# Nanobody design against the ribonuclease VapC

The target was the ribonuclease VapC from Methylocystis.

Target sequence: MFVDTSAIVAILCGEDDAAELAGRLASAERRFTSPVVRLEACMVLALKLDITPAQANALFEDFLDEAHVSITPINDKIGVLAVACFESYGKGRHPARLNLGDCLSYACAKAYRSALLFKEDDFSQTDVETTSARARNDPQS

Starting nanobody, numbered sequentially along the chain: QVQLVESGGGLVQAGGSLRLSCAASGFTKPLRFMYWYRQAPGKEREWVAAIISPSDRTEYADSVKGRFTISRDNAKNTVYLQMNSLKPEDTAVYYCYVFSGDSYWGQGTQVTVSA

Structure prediction before any mutation:
Amino acid sequence: MFVDTSAIVAILCGEDDAAELAGRLASAERRFTSPVVRLEACMVLALKLDITPAQANALFEDFLDEAHVSITPINDKIGVLAVACFESYGKGRHPARLNLGDCLSYACAKAYRSALLFKEDDFSQTDVETTSARARNDPQS
Amino acid sequence: QVQLVESGGGLVQAGGSLRLSCAASGFTKPLRFMYWYRQAPGKEREWVAAIISPSDRTEYADSVKGRFTISRDNAKNTVYLQMNSLKPEDTAVYYCYVFSGDSYWGQGTQVTVSA
Repeated sequence: MFVDTSAIVAILCGEDDAAELAGRLASAERRFTSPVVRLEACMVLALKLDITPAQANALFEDFLDEAHVSITPINDKIGVLAVACFESYGKGRHPARLNLGDCLSYACAKAYRSALLFKEDDFSQTDVETTSARARNDPQS
Repeated sequence: QVQLVESGGGLVQAGGSLRLSCAASGFTKPLRFMYWYRQAPGKEREWVAAIISPSDRTEYADSVKGRFTISRDNAKNTVYLQMNSLKPEDTAVYYCYVFSGDSYWGQGTQVTVSA
């Protein structure tokens, strides 16, 4: 399972779907993300929590350790897949409106034949595999 | 059976103090991500403070910096929020949130600050 920026931010900021996203993450055997997600998550966390990017990165590191998420490098094959993703689903080309980070997250998930964990609706309009999740610790489940 | 139970809320006059507690039970490993959130009537839930273990790094929302202090007692598996110099705008339900493999919420405790 590739964990996208929107899912990490939702979990760490306690957003409405944090319990559902955390449950999906907990059900996966292999969990990974990318160096681009590190930067994007830290930018969003710094803004939402009113902390420095360095403090956000410390929080991100603690998340990786707690959730057993590894960092996978982005190679040129993933870059090629990201270009193909942008052609098919990119902002200004498709209703999914995928941006730079979205295309790289999509490409990482495709390269490793992995499901994508995300909060945003943009990926739902693509052919990327998503996981079924059972919410754990949700009072309504 | 994971549970988070908040306590220490109540009615207090402006300028007063309260100490909130969050007792955690049923966790199989030491807690690492511990937060306080609050929700005022008709508003979105907002982040207040964080403590991250084992470094005990603390972070605060701008609206509470210098007035509120988050802490923990690892032996009791309890998180605290010391709230000083309380203002009417601090009136809310206060929630404990823990991320520990999954997301966990307490049921909340009411804090009411009267003028």

Nothing here was measured, and all structures and effects on binding are computational predictions.

## CDR2 and CDR3 against the target's helices

The first step, I52N + S103M, made predicted binding much weaker and left the binder without a reliable pose. In the starting design, Ile52 of CDR2 had packed against the target's Leu59 and Asp62, and Ser103 of CDR3 against the target's Ala19. Asparagine may have fitted the first site poorly, or methionine may have crowded the second, but the two could not be separated. The starting design remained the incumbent, the best design so far.

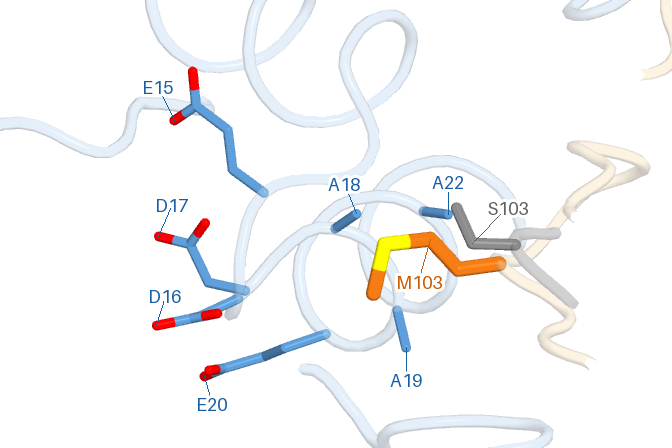
S103M near the target's Ala19 and Ala22, laid onto the earlier pose, with the old side chain gray, the new one orange and target residues blue. Throughout, dashed lines are the polar contacts of just the one model drawn; the text goes by what most predictions agree on, which may be fewer bonds.

With Y97S, computed binding went down, and the edit was dropped. Tyr97 of CDR3 had hydrogen-bonded to the backbone of the target's Ile11 and rested on Gly14. Serine keeps a hydroxyl but lacks the ring that carries it outward, so the loss of reach probably mattered, although the variant's pose was too uncertain to confirm this.

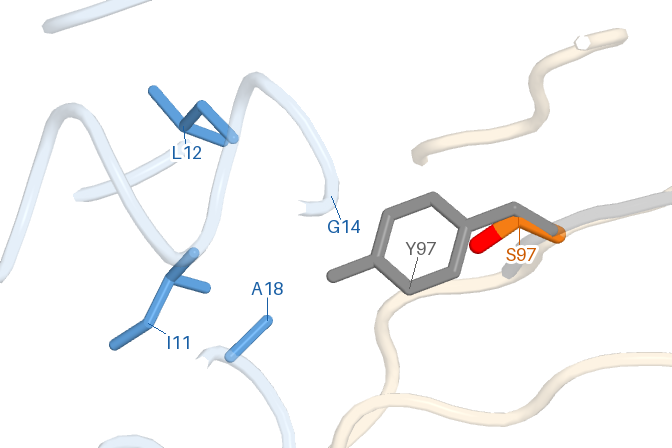
Y97S laid onto the earlier pose, beside the target's Ile11, Leu12, Gly14 and Ala18.

## The acidic helix and the loops around it

K29R, in CDR1, left predicted binding essentially unchanged. The lysine had formed a salt bridge with the target's Glu66, whereas the arginine only grazed His68, and the binder's Asp102 also lost its packing on the target's Arg136. These contacts apparently contributed little in this pose, and the incumbent stayed.

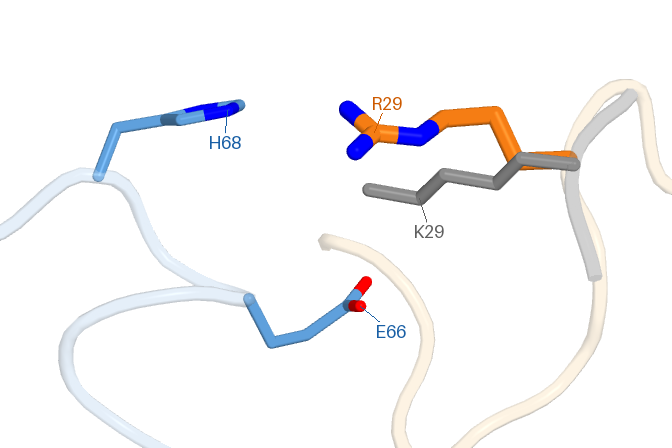
K29R beside the target's Glu66 and His68.

The predicted effect of R57M + S100Y + Y104K was strongly negative, and the variant was discarded. Arg57 of CDR2 had packed on the target's Ala58 and paired with Asp62, while Ser100 and Tyr104 of CDR3 had only brushed the target's Glu66 and Asn137. The edits removed one charge, added another and put a large ring in place of a serine. With no dependable pose, none could be singled out.

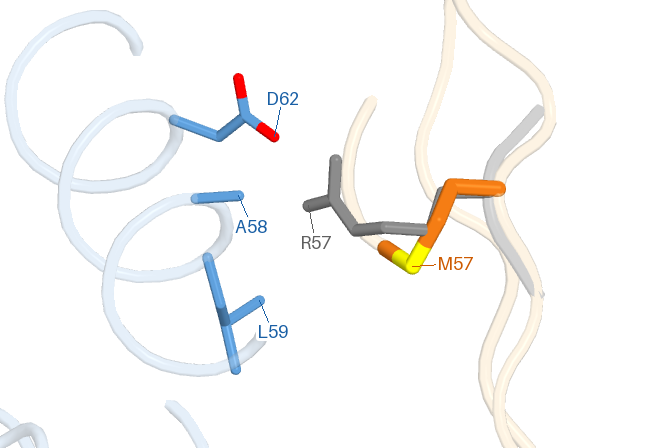
R57M laid onto the earlier pose, near the target's Ala58, Leu59 and Asp62.

R32N + E59D + F99Y was predicted to destabilize the complex and was not kept. In the incumbent, Arg32 of CDR1 formed salt bridges with the target's Asp62 and Asp65, and Glu59 of CDR2 packed on Ile51 and hydrogen-bonded to Gln55. Phe99 of CDR3 lay against the target's Ile11, Phe63, Glu66 and Ala67. The lost charge, the shorter acid and the hydroxyl added at a largely nonpolar site were all plausible causes, but the variant could not be placed with confidence.

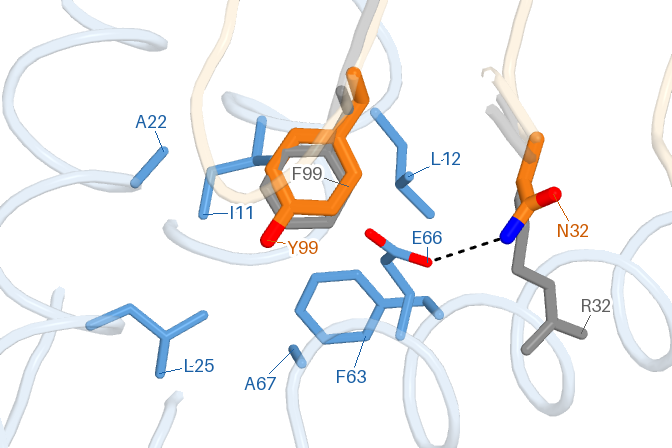
F99Y and R32N, with target residues including Ile11, Phe63, Glu66 and Ala67.

The modelled interaction got much weaker with R32H + S103Y + Y104V, so the incumbent again stood. Histidine is shorter than arginine and mostly neutral, making it an unlikely partner for the target's Asp62 and Asp65. Tyrosine at binder position 103 added bulk next to the target's Ala19, while valine replaced a ring that had made little contact. No clear pose emerged to distinguish these effects.

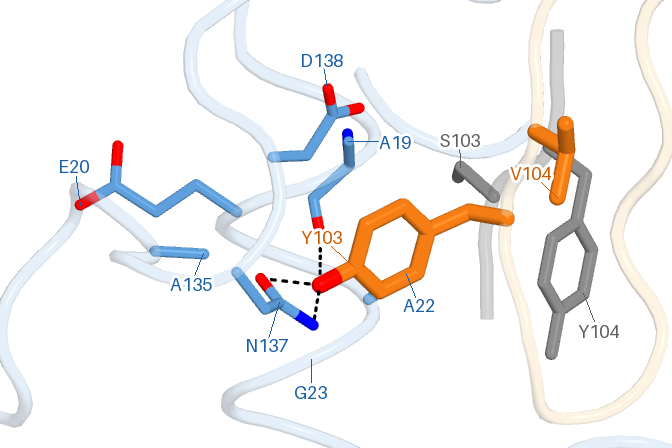
S103Y and Y104V near the target's Ala19, Gly23, Ala135 and Asn137.

Computed binding fell sharply with F33L + Y35P + S103Q, which was also set aside. In CDR1, Phe33 had covered the target's Leu12, Leu59, Asp62, Phe63 and Glu66, and Tyr35 had hydrogen-bonded to the backbone of Leu12. Leucine offers less surface, proline cannot donate that bond and may distort the binder's strand, and glutamine again enlarged position 103. Any of these could have explained why the binder found no well-defined position.

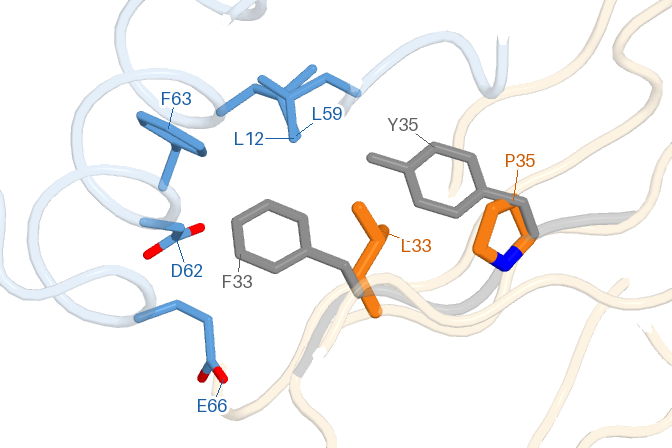
F33L and Y35P laid onto the earlier pose, facing the target's Leu12, Leu59, Asp62, Phe63 and Glu66.

K29R + S53G + R57Y made predicted binding stronger and became the incumbent. The salt bridge from binder position 29 moved from the target's Glu66 to Asp65, while the binder's Arg32 gained packing and a salt bridge with Glu66. Gly53 lightly touched the target's Leu59 and Asp62, where serine had made no steady contact. Tyr57 gave up the arginine's contacts with Ala58 and Asp62 to pack on the target's Ile51, and the framework's Tyr37 reached the target's Asp16. Because K29R alone had been neutral, the CDR2 edits probably contributed, perhaps by letting the loop settle closer and offering a ring to a nonpolar surface.

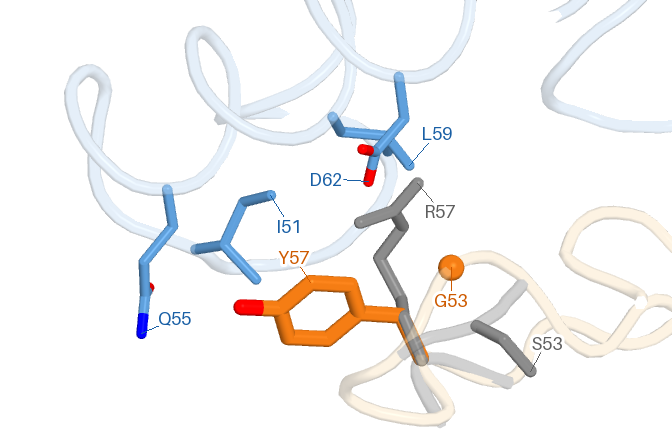
R57Y and S53G near the target's Ile51, Gln55, Leu59 and Asp62, with the old binder laid onto the new pose.

The reversion R29K had no appreciable predicted effect, and Arg29 was retained. Lysine only skimmed the target's Asp65, with which arginine had formed a salt bridge. That pairing therefore seemed dispensable, which supported the inference that the preceding gain came from CDR2.

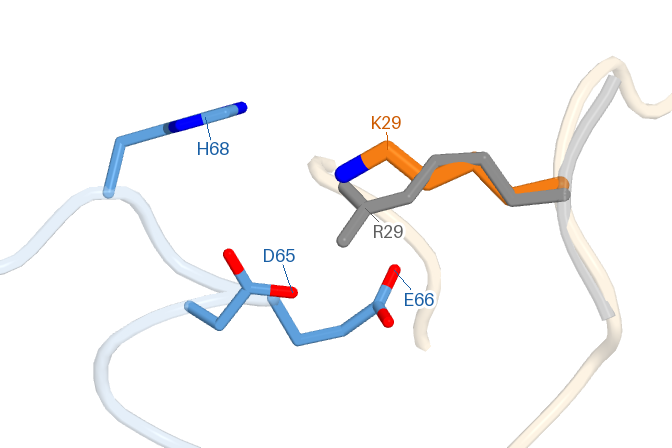
R29K beside the target's Asp65, Glu66 and His68.

## The aromatic side chains

F99H was predicted to destabilize the complex severely and was dropped. The incumbent's Phe99 packed on the target's Ile11, Ala22, Phe63, Glu66 and Ala67. Histidine keeps a flat ring, but it is smaller and its nitrogens need hydrogen-bonding partners, which this mostly hydrophobic patch probably could not supply. The variant had no trustworthy pose, and this single edit accounted for the loss.

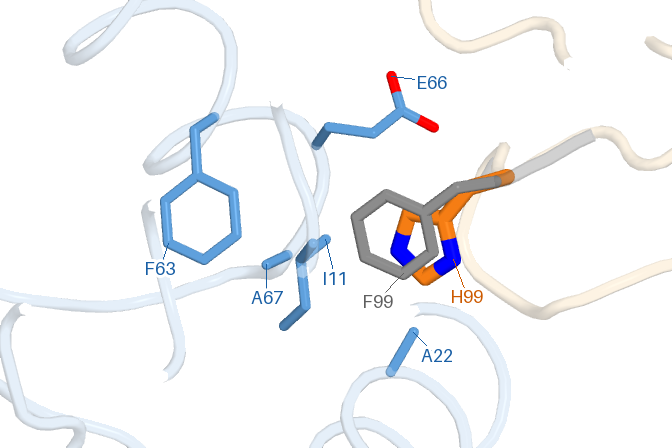
F99H laid onto the earlier pose, among the target's Ile11, Ala22, Phe63, Glu66 and Ala67.

Predicted binding was also far weaker with F33S + F99R, and both phenylalanines were kept. Their rings had shared the target's Phe63 and Glu66, with Phe33 extending the covered surface to Leu12 and Asp62. Serine removed most of one side chain and arginine brought a charge to the nonpolar site of the other. The pose became uncertain, consistent with the loss of a hydrophobic core.

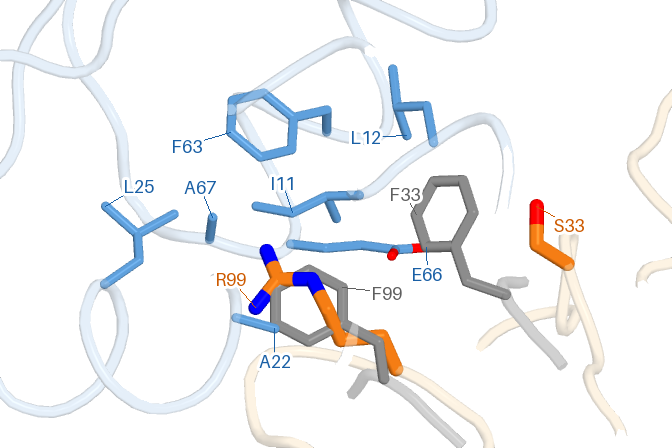
F99R and F33S, with target residues including Ile11, Leu12, Leu25 and Phe63.

Y57F sent computed binding down, so tyrosine stayed. The phenylalanine still packed on the target's Ile51 and also reached Leu49. Elsewhere, the binder's Ser103 gained a hydrogen bond to the backbone of the target's Gly23, while Phe99 lost contact with Glu66. The tyrosine hydroxyl had shown no hydrogen bond to the target, so the contacts did not clearly explain the result.

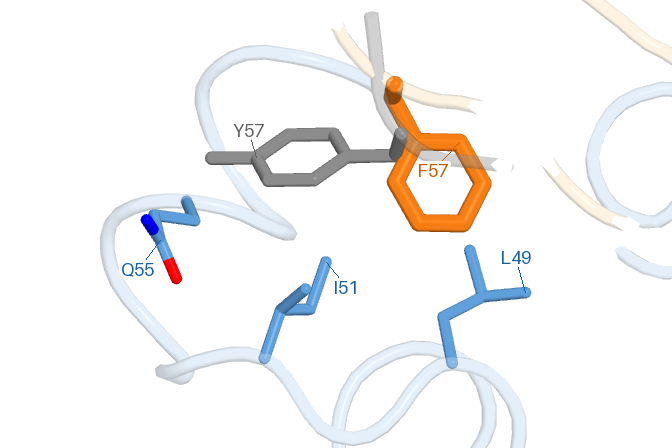
Y57F beside the target's Leu49, Ile51 and Gln55.

On its own, F33L weakened the modelled interaction and was not adopted. Leucine kept the contact with the target's Glu66 but lost Leu12, Asp62 and Phe63. The binder's Arg32 exchanged its salt bridge with Glu66 for a backbone hydrogen bond, Tyr37 moved from the target's Asp16 to Ala19, and Phe99 no longer packed on Ile11. Hydrophobicity alone was apparently insufficient at position 33, where the broad ring may also have held its neighbours in place.

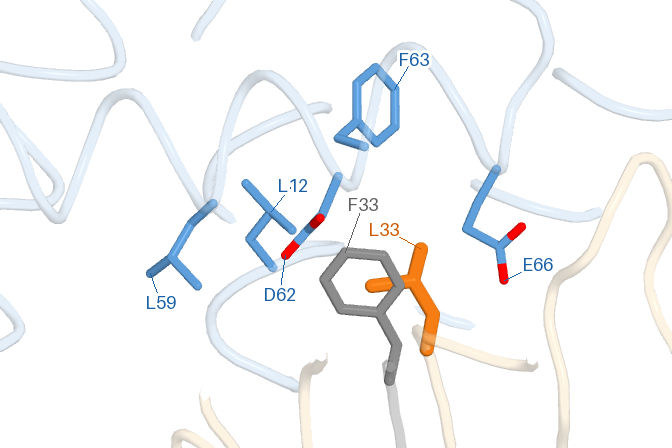
F33L facing the target's Leu12, Leu59, Asp62, Phe63 and Glu66.

## CDR2 and its neighbours at Asp62 and Leu12

The predicted effect of P54T was positive, and the variant became the incumbent. Proline in CDR2 had made only glancing contact with the target's Asp62, whereas threonine hydrogen-bonded to it through both backbone and side chain. Proline has neither a backbone NH nor a hydroxyl, so the gain likely came from supplying donors to the carboxylate.

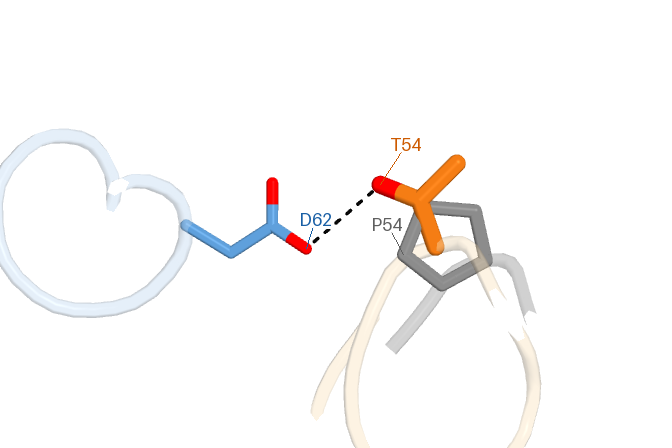
P54T beside the target's Asp62.

With I52T, computed binding stayed about level, and the edit was not taken up at this step. Isoleucine had packed on the target's Leu12 and Leu59, while threonine hydrogen-bonded to the backbone of Leu12. The binder's Tyr37 gained packing and a backbone bond at the target's Ala19, and Ser103 bonded to the backbone of Gly23. However, Tyr35 lost its own bond to Leu12, and Phe99 lost the target's Ile11 and Phe63. Gains and losses appeared to cancel.

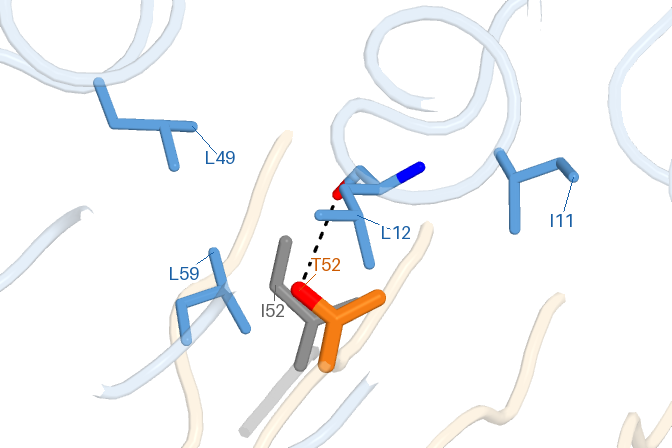
I52T near the target's Ile11, Leu12, Leu49 and Leu59.

F33L + D102P was predicted to destabilize the complex, leaving the incumbent in place. Leu33 touched the target's Leu12 and Glu66 but not Leu59, Asp62 or Phe63. In CDR3, Asp102 had packed on the target's Ala26 and formed a salt bridge with Arg136, whereas proline merely brushed Ala26. The binder also lost the Arg45 salt bridge to Asp138, the Thr54 side-chain bond to Asp62 and the packing of Tyr57 on Leu59. Since F33L had already been unfavorable alone, the proline's share was unclear.

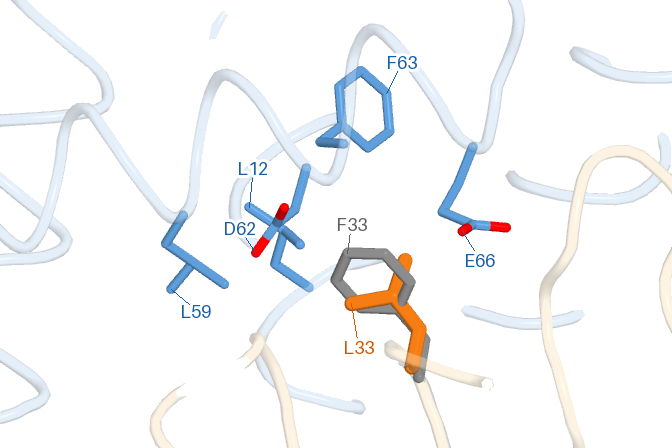
F33L, made together with D102P, near the target's Leu12, Leu59, Asp62, Phe63 and Glu66.

The modelled interaction got stronger with L31P + I52T, and both edits were carried forward. Pro31 of CDR1 just touched the target's Glu66, where leucine had made no steady contact. Thr52 packed on the target's Leu12 and hydrogen-bonded to its backbone, again in place of Tyr35. The binder's Tyr37 engaged Ala19 and its Glu59 packed on Cys13, while Phe99 lost Phe63 and Glu66. As I52T alone had been neutral, the proline probably mattered, alone or with the threonine. Its slight contact explained little, though it may have stiffened the loop bearing Arg32 and Phe33.

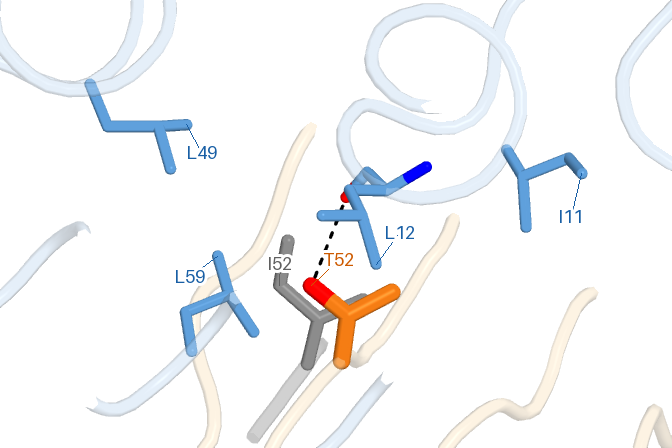
I52T, made together with L31P, near the target's Ile11, Leu12, Leu49 and Leu59.

## The complete interface

The best design overall carried K29R + L31P + I52T + S53G + P54T + R57Y. Its predicted binding was much stronger than that of the starting nanobody, and its interface was modelled with confidence.

Final sequence: QVQLVESGGGLVQAGGSLRLSCAASGFTRPPRFMYWYRQAPGKEREWVAAITGTSDYTEYADSVKGRFTISRDNAKNTVYLQMNSLKPEDTAVYYCYVFSGDSYWGQGTQVTVSA

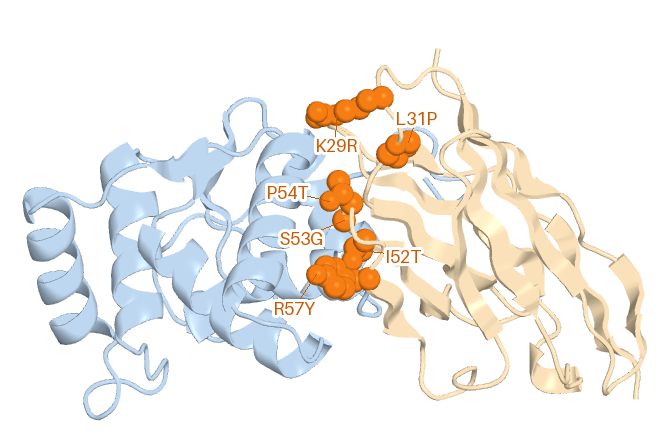
The final complex, with the target pale blue, the binder pale orange and the side chains that differ from the start as orange spheres.

The predictions favored a hydrophobic core bordered by partners for the target's acidic helix. The binder's Phe33 finally covered the target's Leu12, Asp62, Phe63 and Glu66, and Phe99 lay on Ala22, Leu25 and Ala67. Arg32 formed salt bridges with the target's Asp62, Asp65 and Glu66, and Thr54 supplied hydrogen bonds to Asp62. Tyrosine was preferred to phenylalanine at binder position 57, which faced the target's Leu49, Ile51 and Leu59, and to serine at position 97, which ended against Ala19. Pro31 with Thr52, and Gly53 with Tyr57, were favored only as parts of combined edits, while position 29 accepted lysine or arginine. At the edge, the binder's Arg45 and Asp102 paired with the target's Asp138 and Arg136.

The predictions argued most directly against shrinking Phe33 or Tyr97 and against a polar replacement for Phe99. Removing the charge of Arg32 and enlarging Ser103 also accompanied weaker predicted binding each time, although neither change was tested alone.